The target is Cofilin-1.

Target sequence: MASGVAVSDGVIKVFNDMKVRKSSTPEEVKKRKKAVLFCLSEDKKNIILEEGKEILVGDVGQTVDDPYTTFVKMLPDKDCRYALYDATYETKESKKEDLVFIFWAPESAPLKSKMIYASSKDAIKKKLTGIKHELQANCYEEVKDRCTLAEKLGGSAVISLEGKPL

Starting minibinder sequence: GEDERRYRANLREDIRFLTKLARELVAEIRRYIRIIRNGPGEGETEADLAEARRELPIMQRILAITLRNIAEGLAQ

In silico complex, binder last:
């Protein structure tokens, strides 16, 4: 897409850090991102990591009781965001963990914002090499419903998300 | 395979969403043109006029980009 919006190195670095599934020390695992938001820079030329909008793996079970609910609360009512969410879910056969790219485009977001984010999405996804799961959400009712994300992860095969039965 | 079906399903969803937004953008562009041409109407203010003057060229550029993205998506 030729929107002129670039993806910052910080976003790519965070994605690669979140994608790594190799063995790490307990301290390194606690600092791994569980969820992050990306937004447009003020000059609208770059997609950047939104400071202060994250959940760490170490927060879960400590300061964060339910990471998916906490993630949804991070989404602004009147603007778009992209997000990466490292979803933990179960099928009848196994417990799984997959990275999901989320495009948040709420109805109340300015039309210009929705257009820029929608038009830039392909360029971002091309930088997020190997990501398999994508969710677009347009309202809190949709994204709050864990079945919405579960459909993208594995459809009816998914029986729980973040420890909560579906 | 499944990766290819997922890609195509997402592409269709993207085109539908962009098309919906393009229609909304055309409506907003028409509103701005009317305010600039005729001045603020009922329930509108001088601030709305200032916004229309500032935003119209931006919205026209965004519409052009959006239509190109739709066309590129349909070509895949």
């Amino acid at each position: 897409m030729a929107s002129g919006v670039a993806v910052s190195d910080g976003v790519i670095k965070v994605f690669n850090d979140m994608k790594v599934r190799k063995s790490s020390t307990p301290e390194e695992v606690k600092k791994r991102k569980k969820a992050v938001l990306f937004c447009l820079s003020e000059d609208k030329k770059n997609i950047i990591l939104e400071e202060g909008k994250e959940i760490l793996v170490g927060d879960v079970g400590q300061t964060v009781d339910d990471p998916y609910t906490t993630f949804v609360k991070m989404l602004p009512d009147k603007d778009c965001r992209y997000a990466l969410y490292d979803a933990t879910y179960e099928t009848k056969e196994s417990k799984k963990e997959d990275l999901v790219f989320i495009f948040w485009a709420p109805e109340s977001a300015p039309l210009k914002s929705k257009m820029i984010y929608a038009s830039s999405k392909d360029a971002i996804k091309k930088k997020l090499t190997g990501i398999k799961h994508e969710l677009q959400a347009n309202c809190y009712e949709e994204v709050k419903d864990r079945c919405t994300l579960a459909e993208k992860l594995g459809g009816s095969a998914v029986i729980s998300l973040e420890g909560k039965p579906l | 395979g499944e990766d290819e079906r997922r890609y195509r399903a997402n592409l269709r969803e993207d085109i539908r969403f962009l098309t919906k937004l393009a229609r909304e953008l055309v409506a907003e562009i028409r509103r701005y043109i009317r305010i600039i041409r005729n001045g603020p109407g009922e329930g509108e203010t001088e601030a709305d006029l200032a916004e229309a003057r500032r935003e119209l060229p931006i919205m026209q550029r965004i519409l052009a980009i959006t239509l190109r993205n739709i066309a590129e998506g349909l070509a895949q």

All structures and effects on binding described here are computational predictions, not measurements.

The first variant, E55D, shortens a glutamate on the binder's second helix that forms a salt bridge with target Lys112. The prediction suggests essentially unchanged binding. Asp55 keeps the bridge and rests against the same lysine, so a shorter acid seems to serve equally well. The starting design remains the incumbent, the best design so far, on which the next variant is built and against which it is judged.

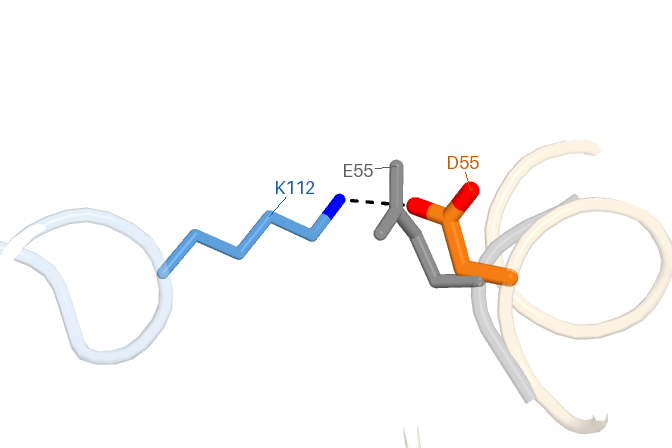
E55D beside target Lys112, with the old binder overlaid on the new pose, the old side chain in gray, the new in orange and the target residue in blue. Only one of the repeated predictions is pictured each time, with dashes for its possible hydrogen bonds; the text goes by what most predictions agree on, which may be fewer bonds.

K20I replaces a lysine on the binder's first helix that only grazes target Glu107. The predicted result is no appreciable difference in binding. Ile20 finds no lasting partner on the target, and the lysine probably had little to contribute. Lys20 stays.

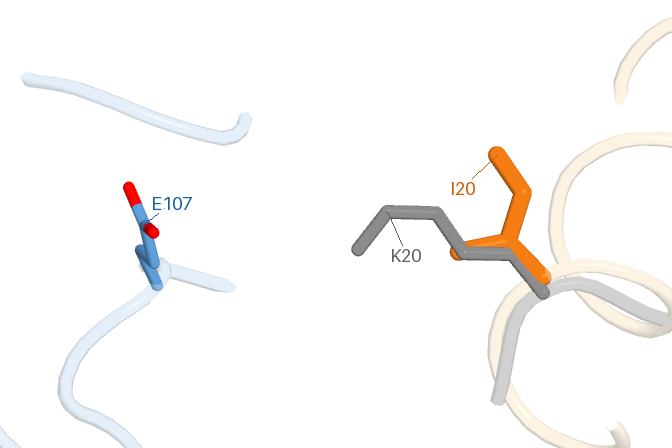
K20I, shown with target Glu107.

E24W puts tryptophan in place of a first-helix glutamate that lies against target Leu111 and pairs with Lys114, near the like charge of Glu107. Relative to the incumbent, this variant is predicted to bind far more weakly. It cannot be placed reliably on the target, so no new contacts can be described. The bulky ring may not fit here, and the change is rejected.

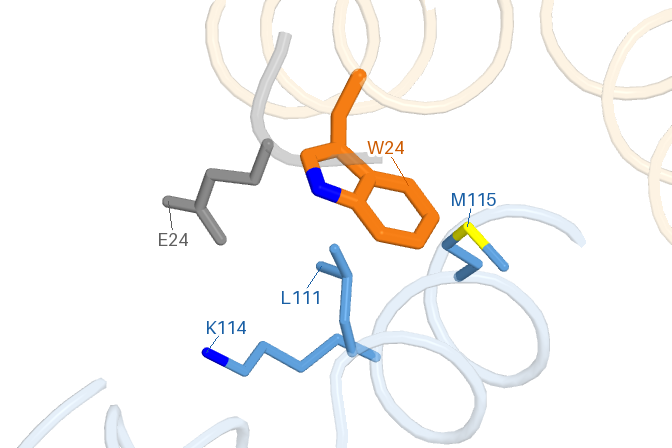
E24W, shown with target Leu111, Lys114 and Met115.

N69Q lengthens a second-helix asparagine that touches target Met1. The computed effect on binding is favorable. Gln69 lies against target Ser119 and forms a hydrogen bond to its backbone, suggesting that the extra methylene brings the amide within reach of the target helix. This variant becomes the incumbent.

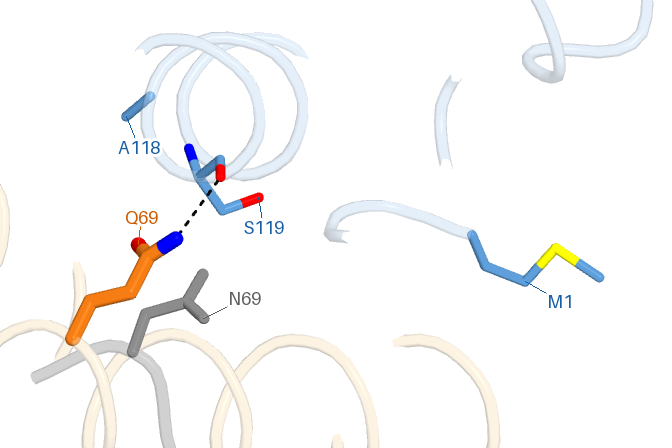
N69Q, shown with target Met1, Ala118 and Ser119.

F17M removes a first-helix aromatic ring seated among target Phe103, Ala105, Ala118 and Gln136. In the prediction, the change appears neutral. Met17 still meets Phe103 and Gln136, though not the alanines, so a flexible hydrophobic chain may cover enough of this patch. Phe17 is retained.

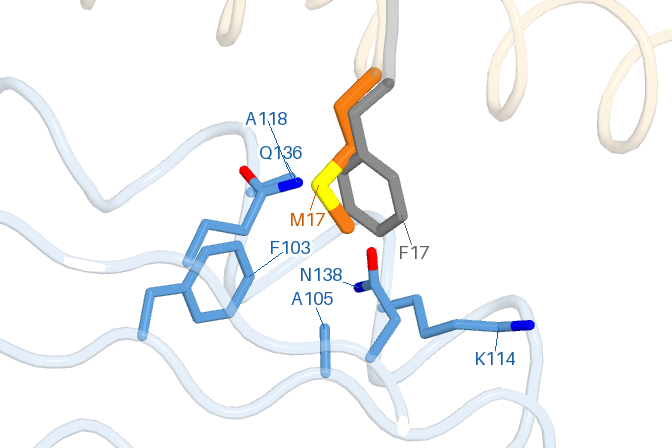
F17M among target Phe103, Ala105, Lys114, Ala118, Gln136 and Asn138.

I62L exchanges a second-helix isoleucine, in contact with target Met115, for its isomer. The interface is expected to become stronger. Leu62 leans on target Ile116 instead, and moving the branch away from the backbone may improve the nonpolar fit in these surroundings. The change joins N69Q in the incumbent.

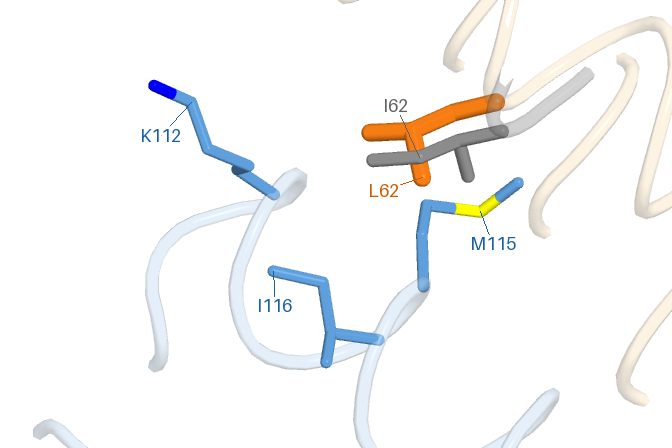
I62L, shown with target Lys112, Met115 and Ile116.

L18K introduces a charge where a first-helix leucine rests on target Ala118. Modelling suggests better binding. Lys18 preserves that contact, presumably through the hydrocarbon part of its side chain, and binder Asp14 no longer lies close to the like charge of target Glu134. A positive charge may also suit the neighborhood of target Asp122, although no salt bridge to it is seen. L18K is carried forward.

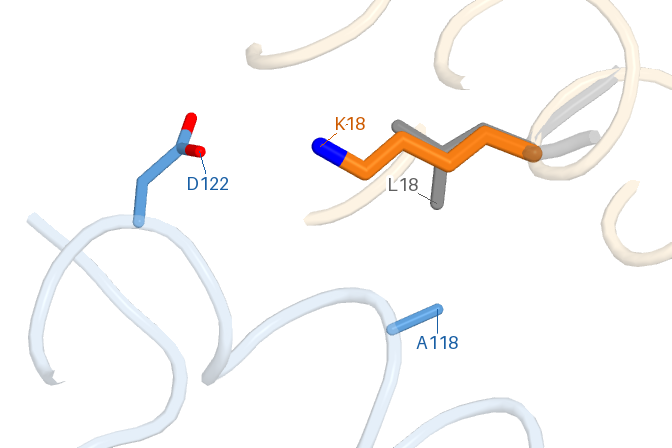
L18K, shown with target Ala118 and Asp122.

E13T removes a first-helix glutamate that bridges to target Lys152 but also sits near the acidic Glu142. The computed verdict is no real change in binding. Thr13 touches target Gln136, and this contact, together with relief from repulsion, may offset the lost bridge. The incumbent keeps Glu13.

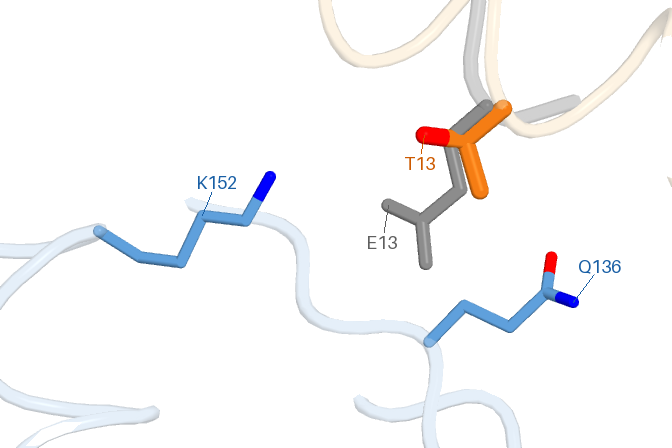
E13T, shown with target Gln136 and Lys152.

R6D reverses a charge early in the first helix, where the incumbent's arginine only brushes target Lys132, His133 and Lys152. Variant and incumbent are predicted to bind about equally. Asp6 makes just a glancing contact with Lys152, so the position is probably too peripheral for its charge to matter. Arg6 remains.

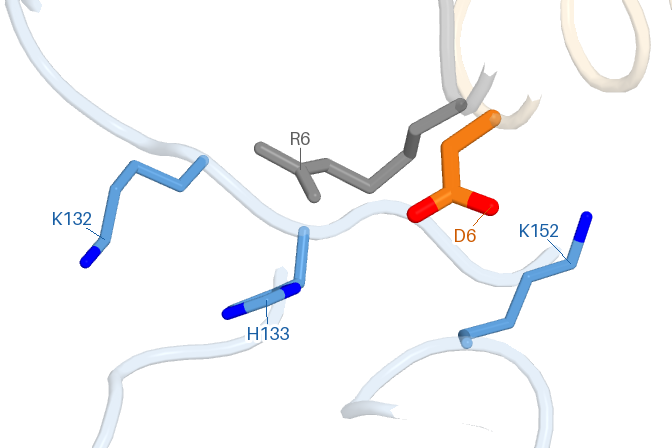
R6D, shown with target Lys132, His133 and Lys152.

L21F enlarges a first-helix leucine that sits against target Lys114 and Met115. The modelled effect on binding is strongly detrimental. Phe21 keeps those partners and reaches target Ala118, but binder Phe17, one turn away, loses target Phe103, Ala105 and Ala118 and meets Asn138 instead. The new ring seems to crowd its neighbor out of the nonpolar patch. Leu21 is kept.

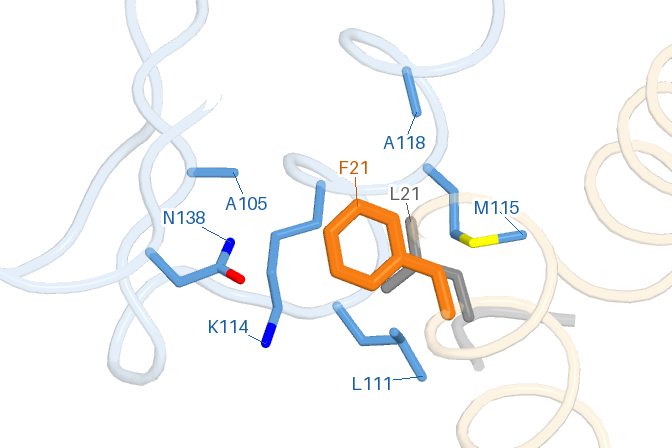
L21F among target Ala105, Leu111, Lys114, Met115, Ala118 and Asn138.

E13L substitutes a hydrophobic residue for the binder glutamate that pairs with target Lys152 near Glu142. As computed, it appears to leave binding much as it was. Leu13 scarcely reaches Lys152. Since threonine is also tolerated, the glutamate probably brings little net benefit. The incumbent stands.

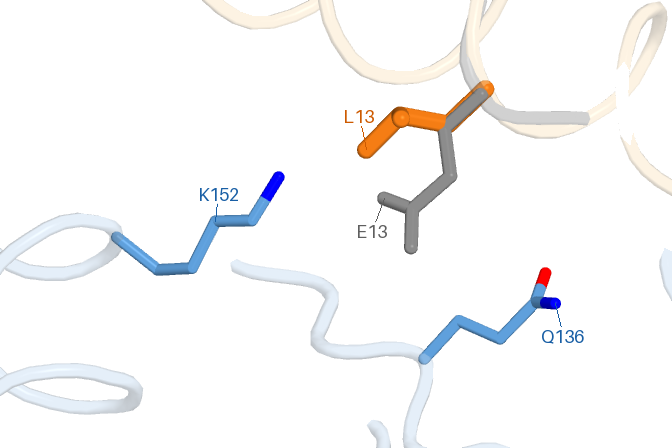
E13L, shown with target Gln136 and Lys152.

E24K reverses the charge of binder Glu24, which in the incumbent lies against target Leu111. The interface is expected to be neither stronger nor weaker. Lys24 maintains that contact despite the like charge of target Lys114 nearby. With either charge accepted, the earlier tryptophan result more likely reflects bulk or shape than loss of the acid. Glu24 stays.

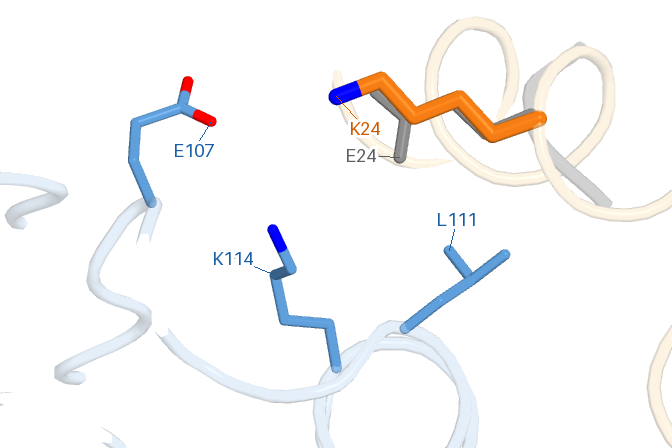
E24K, shown with target Glu107, Leu111 and Lys114.

A22L enlarges a first-helix alanine in marginal contact with target Met115. The calculation suggests similar binding. Leu22 has no persistent target contact, although on the second helix binder Ile58 now meets target Lys112 and binder Leu62 meets target Met115. The added bulk seems to be absorbed by small adjustments without net benefit, and the change is not adopted.

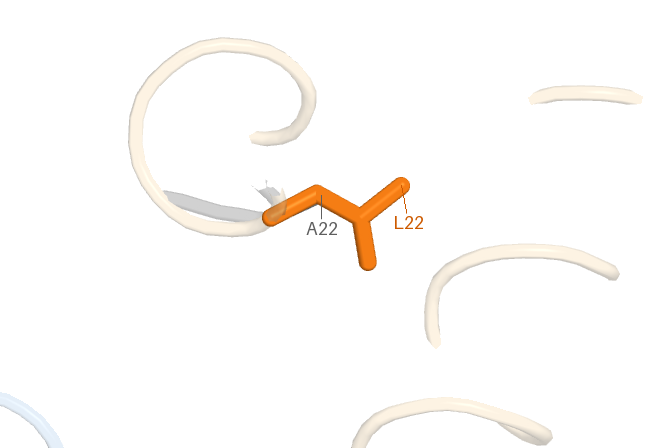
A22L, with no target residue close enough to be drawn.

L21D places a short acid where binder Leu21 meets target Lys114 and Met115. The prediction is a loss of binding strength. Asp21 retains only Met115, and binder Phe17 again parts from target Phe103, Ala105 and Ala118. A carboxylate is costly to shield from water, and both replacements at this position suggest that leucine's shape helps to seat Phe17. The incumbent is unchanged.

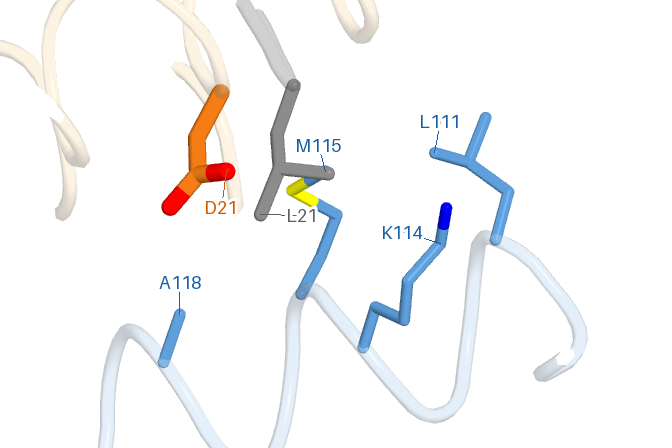
L21D, shown with target Leu111, Lys114, Met115 and Ala118.

K20R conserves the charge of binder Lys20, which in the present incumbent forms a salt bridge with target Glu107 close to target Lys114. The two designs are predicted to bind about as tightly as each other. Arg20 keeps the bridge. Given the earlier tolerance of isoleucine, this position seems undemanding, and Lys20 is retained.

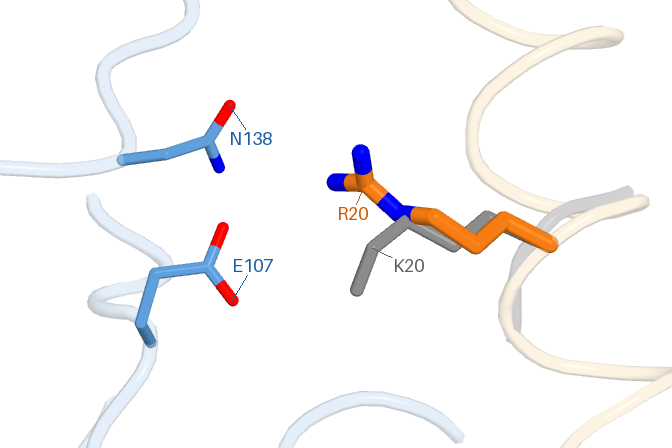
K20R, shown with target Glu107 and Asn138.

L25A trims a first-helix leucine that contacts target Leu111 and Met115. The predicted effect on binding is beneficial. Ala25 still touches Met115, while binder Leu21 and Met59 now reach target Leu111 and binder Leu62 reaches target Lys112. Although binder Thr66 loses its contact with Met115, the smaller residue plausibly lets both helices settle more snugly on the target. L25A enters the incumbent.

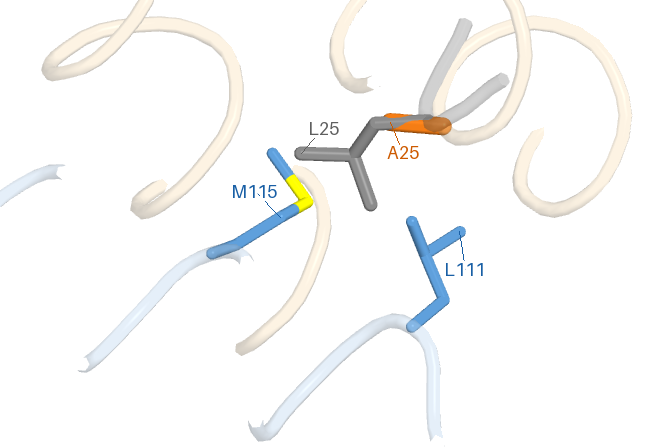
L25A, shown with target Leu111 and Met115.

E55Q neutralizes the binder glutamate that pairs with target Lys112. In the model, binding appears largely unaffected. Gln55 forms a hydrogen bond to the lysine, which, together with the aspartate result, suggests that a polar partner suffices with or without a charge. Glu55 remains.

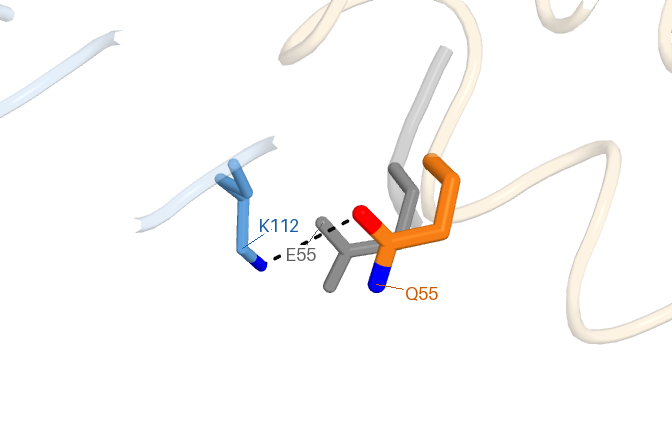
E55Q, shown with target Lys112.

L62I restores isoleucine where binder Leu62 now contacts target Lys112, Met115 and Ile116. The interface is expected to stay about as strong. Ile62 holds Met115 and Ile116, and binder Thr66 regains Met115. Isoleucine lacked the Ile116 contact just before I62L was made, which may explain why leucine has an advantage in that background but not in this one. Leu62 is kept.

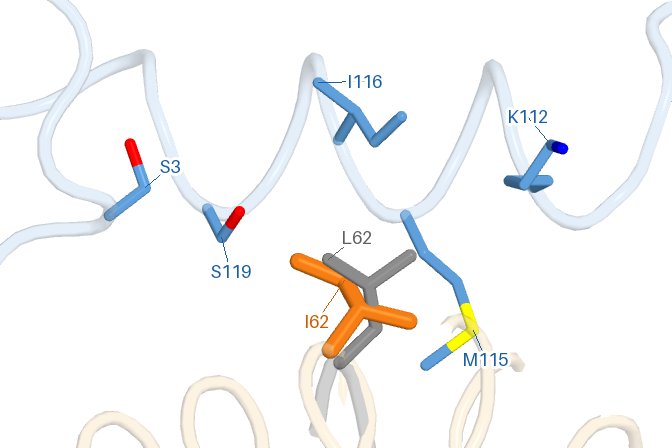
L62I among target Ser3, Lys112, Met115, Ile116 and Ser119.

The best design overall combines L18K, L25A, I62L and N69Q. It is predicted to bind far better than the starting design, and its interface is modelled with confidence.

Final sequence: GEDERRYRANLREDIRFKTKLAREAVAEIRRYIRIIRNGPGEGETEADLAEARRELPIMQRLLAITLRQIAEGLAQ

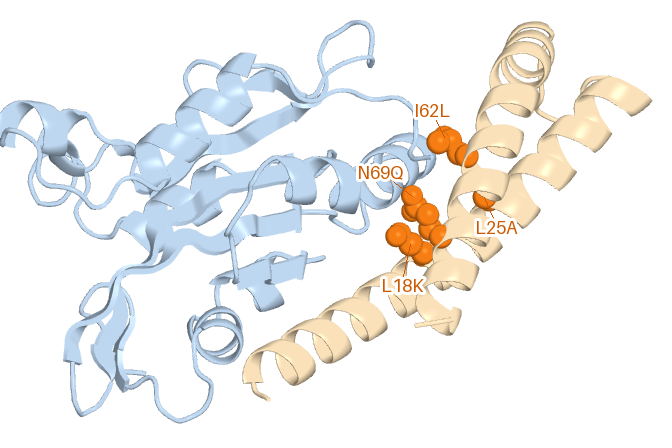
The whole final complex, with the target in pale blue, the binder in pale orange and the side chains that differ from the start as orange spheres.

The predictions favor a binder that lays nonpolar side chains of well-matched size along the Cofilin-1 helix bearing Leu111, Met115, Ile116 and Ala118. On the binder's first helix, position 17 takes phenylalanine or methionine against target Phe103 and Gln136, and position 21 prefers leucine to either alternative tried. Lysine is favored over leucine at binder position 18, as is the small alanine at position 25. On the second helix, Met59 and a branched hydrophobic residue at position 62 extend the packing, the latter apparently doing best when it reaches target Ile116. Glutamine at binder position 69 adds a hydrogen bond to the backbone of target Ser119.

Around this core, the predictions are permissive. Binder position 55 accepts an acid or an amide opposite target Lys112, and positions 6, 13, 20 and 24 each tolerate the removal or reversal of their charge. What the predictions disfavor is tryptophan at binder position 24 and an aromatic ring or an acid at position 21, either of which appears to unseat binder Phe17 from its patch on the target.